Client: The target is the SUKH-3 immunity protein of a toxin-antitoxin system.

Target sequence: MSRLAQHLARIDVLRVRAFPHQRTEEADVVSGPGYHLAELARSEGFWGDDGTARAGLGEEYEAECGALSTLLSARWGEPQLLGMGGALIRGTEGEEIPEPWRELSGTTPYVELWRAEERWIAVAVTQRGPELPLQLLAAVTVNDPP

Starting minibinder: GLEKQLEKIKKRLERIKELIEEVKEELENTDSKKKIEKAVFELYLNTKSLIEMVQKLIKDVENQ

In silico complex, binder last:
């Protein structure tokens, strides 16, 4: 099964999976009330990098995210491009930002967003810190974007 | 030790200087809001990292 087909299959599982009442963590999925947040791909870290390896892998991860986006768009139409900067600022000022949007707001500048029946699907390339791995994440949630 | 912490802080600061120049270039040379937001986010992430390194250094010094 191709990598993209595996990503789609994981999203399809999460589209029908019940949400837990409390935060749970599996190897590749963090879930909680109203959301699943899956790690579809993960890079190595960038310790000692001068920015070169990060830039190169960033391009690779963005290309994979774009390919996934094309497949998702074929099913659910053009995505909304949702900037996360507003949610980040609101959260740092003390506003409660619901998951998965709080997590995404601290790790990526924007997400691509689809409405798939009763659930939102979002994808993004994310990073928690300059030396930490890049991730390709998919969110499946009933919680409205902030 | 302290010398290694200071060296990491200096490297982060140099990276931040580079990212500031990249943001300036994107603001001057691109119509793409997406590219500008990516550059600004990179600056944010590195600045947050610097703040955490400095906070750790201060804590380590205060615990001596």
């Amino acid at each position: 099964m191709s990598r993209l087909a595996q990503h789609l299959a994981r999203i399809d599982v999460l589209r029908v999976r019940a949400f837990p009442h409390q935060r749970t963590e599996e190897a590749d999925v963090v879930s909680g009330p109203g959301y699943h947040l899956a790690e579809l791909a993960r890079s190595e870290g960038f310790w000692g990098d001068d920015g070169t390896a990060r830039a190169g892998l960033g391009e690779e991860y963005e290309a994979e995210c774009g390919a996934l986006s094309t497949l998702l768009s074929a099913r659910w139409g053009e995505p909304q491009l949702l900037g996360m900067g507003g949610a980040l600022i609101r959260g740092t000022e003390g506003e409660e930002i619901p998951e998965p949007w709080r997590e995404l707001s601290g790790t990526t500048p924007y997400v691509e967003l689809w409405r798939a029946e009763e659930r939102w699907i979002a994808v993004a390339v994310t990073q928690r810190g300059p030396e930490l791995p890049l991730q390709l994440l998919a969110a499946v949630t009933v919680n409205d974007p902030p | 030790g302290l010398e290694k912490q200071l060296e990491k802080i200096k490297k982060r600061l140099e990276r931040i200087k580079e990212l500031i120049e990249e943001v300036k270039e994107e603001l001057e040379n691109t119509d793409s809001k997406k590219k500008i937001e990516k550059a600004v986010f990179e600056l944010y992430l590195n600045t947050k990292s610097l703040i955490e390194m400095v906070q750790k250094l201060i804590k380590d010094v205060e615990n001596q």

Consultant: Every structure and outcome here is a computed prediction, with no experimental check behind it.

Client: Would L45S in the binder be a gain or a loss for binding?

Consultant: A large predicted loss. L45, on the binder's second helix, rests against target Q127 and G129. With serine there, the binder has no reliable modelled placement. A small polar side chain probably cannot cover the surface that leucine does.

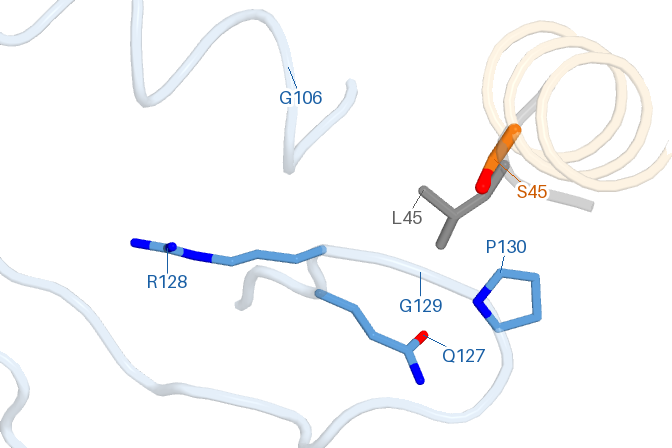
L45S beside target Q127, G129 and P130, with the old side chain gray, the new one orange and target residues blue. Each close-up shows one of several predicted models, with close polar atoms joined by dashes; a bond that most other predictions lack is treated as absent in the text.

Client: True or false: compared with the parent sequence, F41P changes binding very little.

Consultant: False; predicted binding deteriorates sharply. Binder F41, also on helix 2, lies across target G106, T107, T108 and P109, and the mutant yields no convincing complex. Proline removes the aromatic ring and lacks the backbone NH that a helix uses for hydrogen bonding, so both packing and shape may suffer.

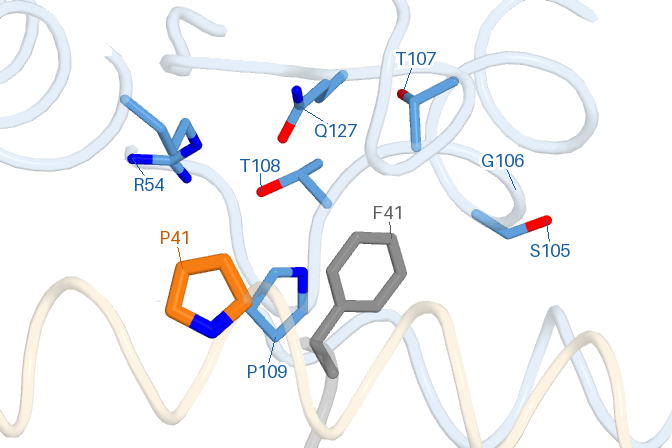
F41P, with target G106, T107, T108 and P109.

Client: Say whether L45F hurts or helps binding.

Consultant: It hurts badly in the prediction. Leucine's fit against target Q127 and G129 gives way to an uncertain placement. Phenylalanine is hydrophobic too, so this site seems to care about size and shape, and a rigid ring may be too bulky.

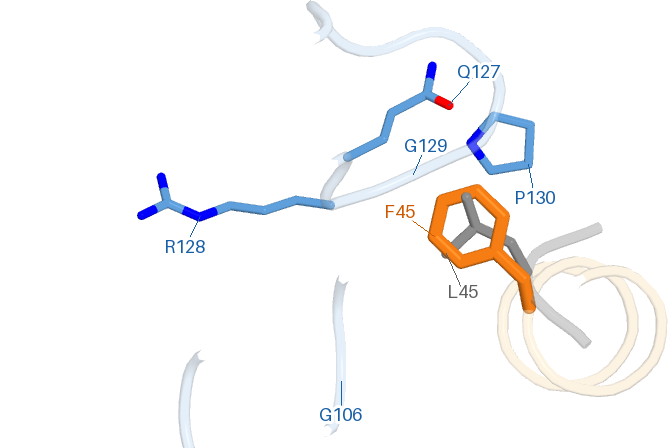
L45F, with target Q127, R128, G129 and P130.

Client: What is your verdict on Y44H: a help, a hindrance, or neither?

Consultant: A hindrance to predicted binding. Binder Y44, on helix 2, leans on target L88, and histidine keeps that contact. The contacts alone don't explain the drop, though a smaller, more polar ring may be a poorer partner for leucine.

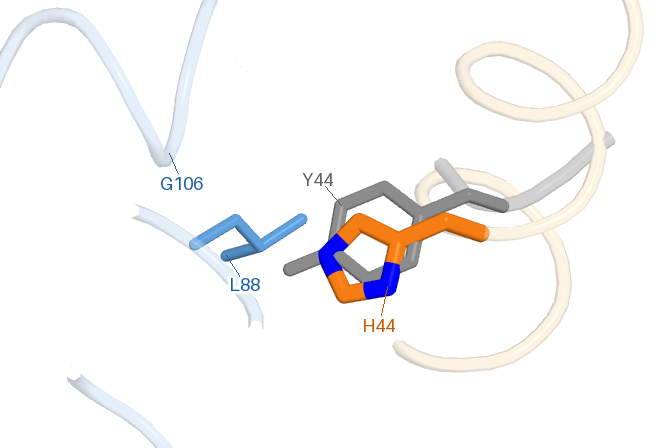
Y44H, with target L88 and G106.

Client: Would F41H be a gain or a loss?

Consultant: A large loss in modelled binding. Histidine still meets target T107, T108 and P109 but no longer G106, while binder L45, a helical turn away, loses target Q127 and G129. I infer that the more polar ring sits differently enough to disturb its neighbour.

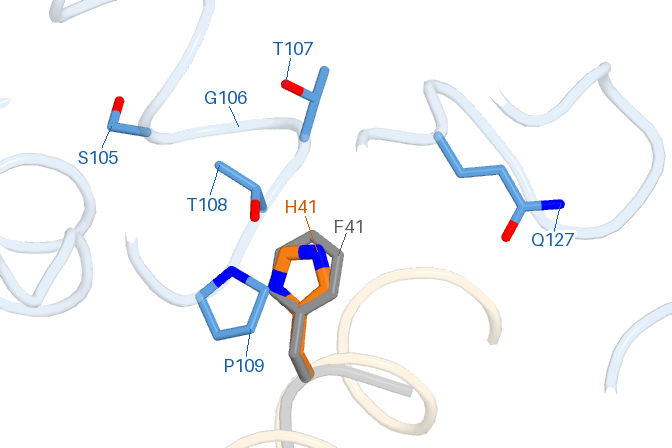
F41H, with the target stretch from S105 to P109.

Client: True or false: K48P makes little difference to binding.

Consultant: False; binding is expected to deteriorate greatly. Binder K48 only grazes target R128, yet the mutant has no dependable bound arrangement. With so little contact to lose, the likelier cause is proline distorting helix 2, which carries most of the interface.

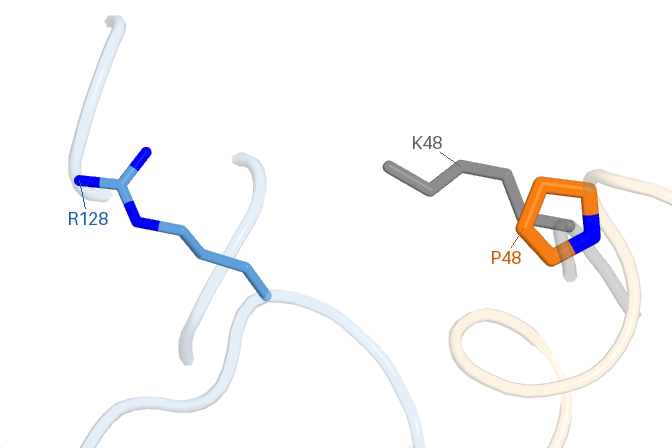
K48P, with target R128.

Client: Tell me whether F41T hurts or helps.

Consultant: It hurts predicted binding severely. The ring's contacts along target G106 to P109 give way to an unresolved placement. Threonine is short, polar and less comfortable in a helix, and it probably cannot span that stretch.

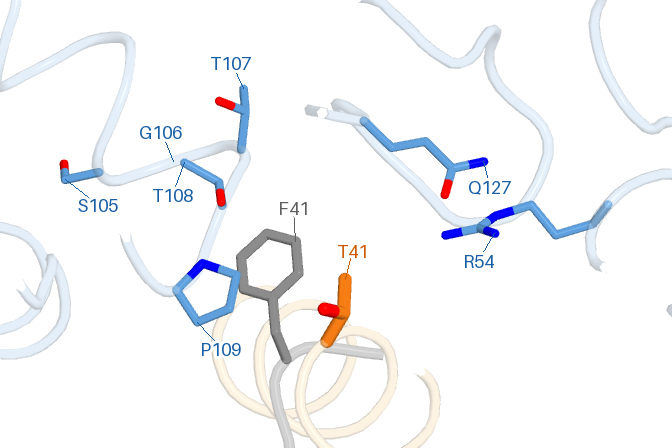
F41T, with target G106, T107, T108 and P109.

Client: Your verdict on F41L: help, hindrance, or neither?

Consultant: A major hindrance, as computed. Leucine keeps the position hydrophobic, but no trustworthy complex emerges. That suggests target G106 to P109 needs the broad, flat face of phenylalanine, and aromatic rings often do sit well against proline.

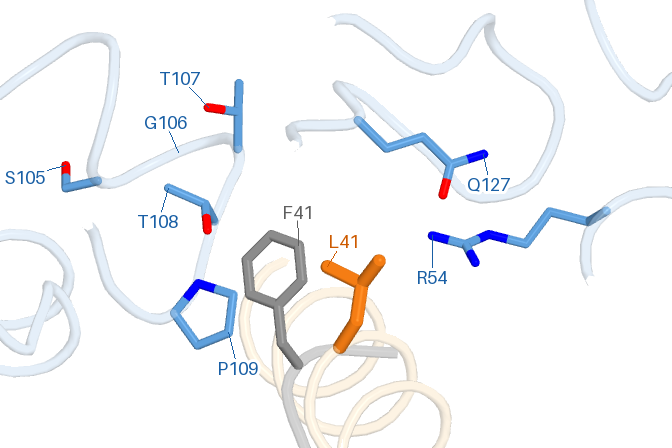
F41L, with target S105 to P109.

Client: Would K4E be a gain or a loss?

Consultant: A predicted gain. Position 4 is on binder helix 1, and neither lysine nor glutamate keeps a steady contact with the target, so direct contacts don't explain it. Glutamate near a helix's N-terminus can stabilize the helix, and the mutation also lowers the binder's net charge, but either explanation is conjecture. K4E is carried forward into the parent sequence.

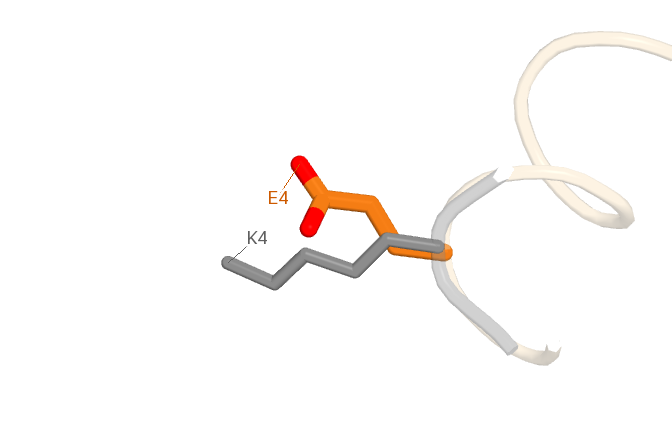
K4E, with no target residue near enough to be drawn.

Client: True or false: against this new parent sequence, E37K changes binding very little.

Consultant: False; modelled binding falls steeply. Binder E37, on helix 2, only brushes target P109 and Y110, but with lysine the binder finds no convincing position. A positive charge may suit that ring-lined patch poorly, or it may repel the binder's own K34 and K38.

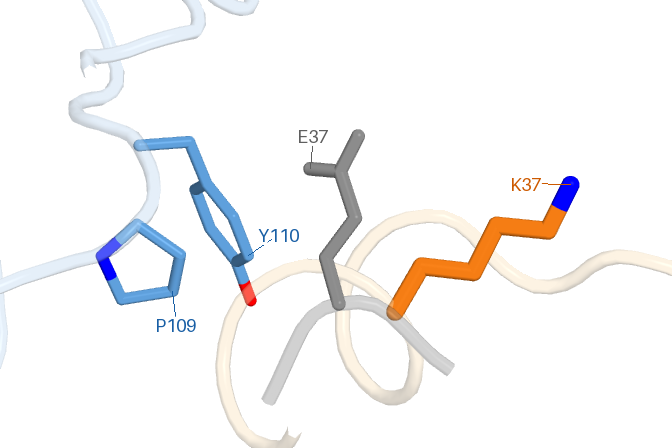
E37K laid onto the earlier design's pose, with target P109 and Y110.

Client: Say whether L45F hurts or helps now that K4E is present.

Consultant: It again hurts predicted binding heavily. In this parent sequence, binder L45 contacts target Q127, and phenylalanine leaves the docking uncertain. The same result in both backgrounds supports the idea that the ring is the wrong shape for this spot.

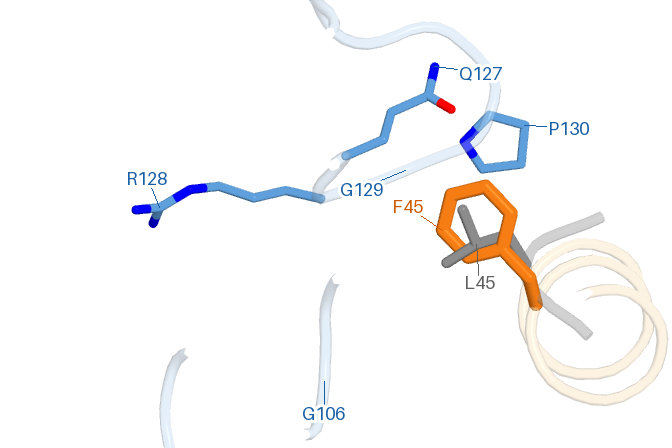
L45F, with target G106 and Q127 to P130.

Client: And your verdict on L45S in this background?

Consultant: A serious hindrance in the prediction. Leucine's packing against target Q127 is replaced by no clear binding arrangement. Whatever K4E contributes, it apparently cannot make up for losing that hydrocarbon bulk.

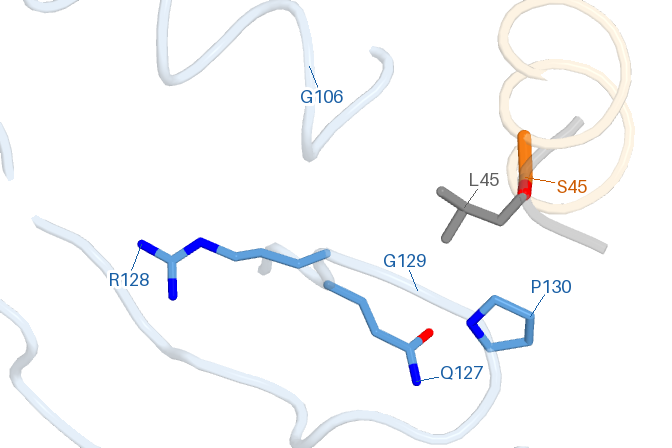
L45S, with target Q127, R128, G129 and P130.

Client: Would F41N be a gain or a loss?

Consultant: A large computed loss. Binder F41 covers target T107, T108 and P109 in the parent sequence, whereas the asparagine mutant cannot be placed reliably. A small amide that prefers water or hydrogen bond partners is presumably a poor substitute for a broad nonpolar ring.

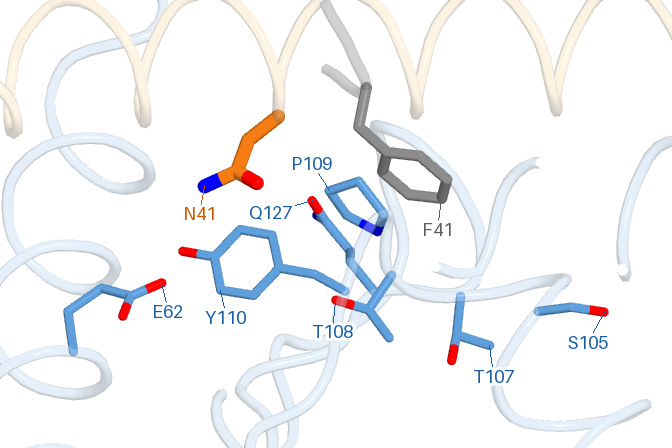
F41N, with target T107, T108, P109 and Y110.

Client: True or false: L45Q leaves binding much as it is.

Consultant: False; predicted binding is far weaker. Where leucine meets target Q127, glutamine gives no well-defined complex. Glutamine has enough length and suits helices, so its polar tip is the likely problem. Together with serine and phenylalanine, it points to a need for a medium-sized aliphatic side chain.

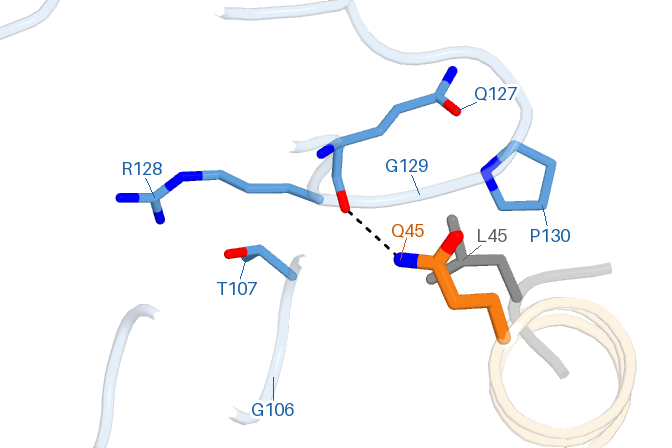
L45Q, with target T107 and Q127 to P130.

Client: Does K34I hurt or help?

Consultant: It hurts, according to the prediction. Binder K34, near the start of helix 2, lies against target L81 and Y110 and forms a salt bridge with target E112. Isoleucine keeps only Y110. Lysine seems to do two jobs here, packing with its long stem and pairing with its charged tip.

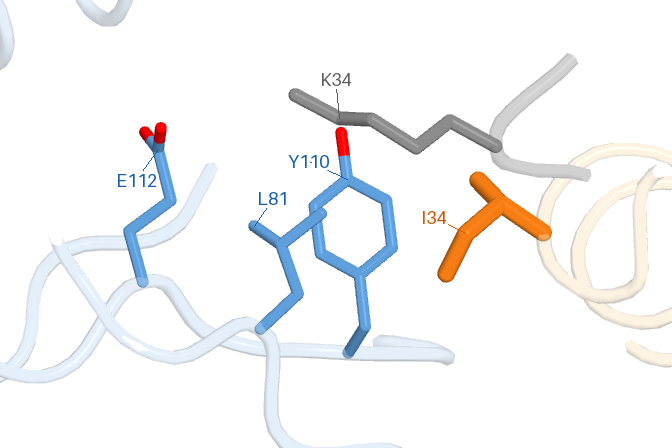
K34I, with target L81, Y110 and E112.

Client: What is your verdict on E37M: a help, a hindrance, or neither?

Consultant: A large help to predicted binding. Glutamate at binder position 37 hardly reaches target P109 and Y110, while methionine settles against both. Its flexible, nonpolar chain can probably follow those rings without the cost of burying a charge, which also fits lysine's poor showing there. E37M joins K4E in the parent sequence.

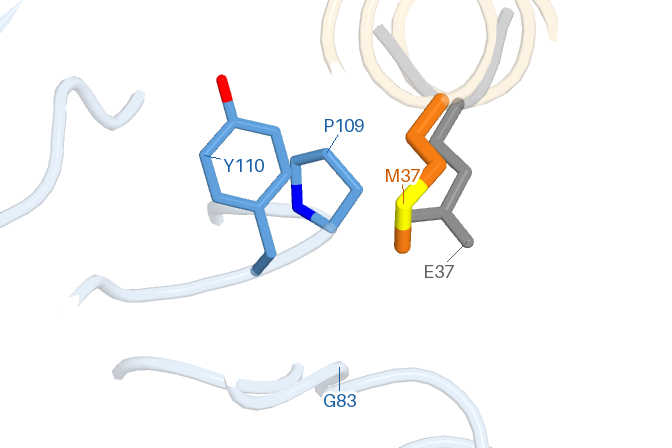
E37M, with target G83, P109 and Y110.

Client: Which design comes out best across these rounds?

Consultant: K4E+E37M, which is predicted to bind far better than the start and has a confidently modelled interface.

Its sequence is: GLEEQLEKIKKRLERIKELIEEVKEELENTDSKKKIMKAVFELYLNTKSLIEMVQKLIKDVENQ

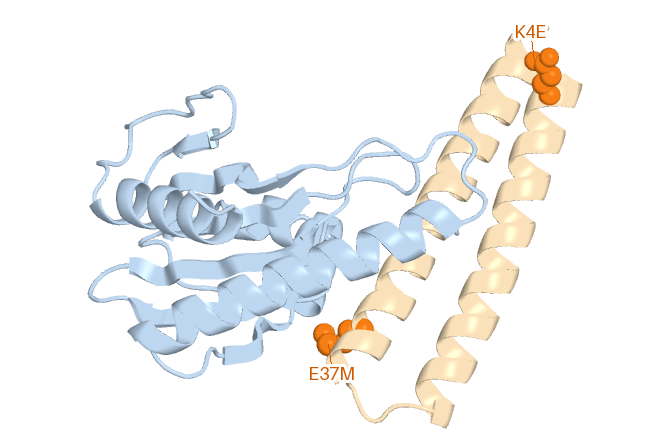
The whole final complex, with the target pale blue, the binder pale orange and the side chains of K4E+E37M as orange spheres.

Client: What does this target want from a binder?

Consultant: The predictions favor an unbroken helix 2 with a nonpolar centre of closely matched shapes. That means methionine at binder position 37 against target P109 and Y110, phenylalanine at 41 across target T107 to P109, tyrosine at 44 on target L88, and leucine at 45 against target Q127.

Around that centre, they favor long, positively charged side chains facing the target's glutamates. Binder K34 pairs with target E112, binder K38 with target E62, and binder R12 with target E131, though only K34 is probed by a mutation. Binder E42 also touches target R54, and binder R12, N46 and S49 gather on target P130, with their importance untested. Away from the interface, glutamate is favored over lysine at binder position 4.

On the binder, the predictions argue against proline within helix 2, lysine at 37, isoleucine at 34 and histidine at 44. They also argue strongly against smaller or more polar residues at 41 and polar or aromatic ones at 45. At those two positions even the hydrophobic substitutes fare far worse, so shape appears to matter along with chemistry.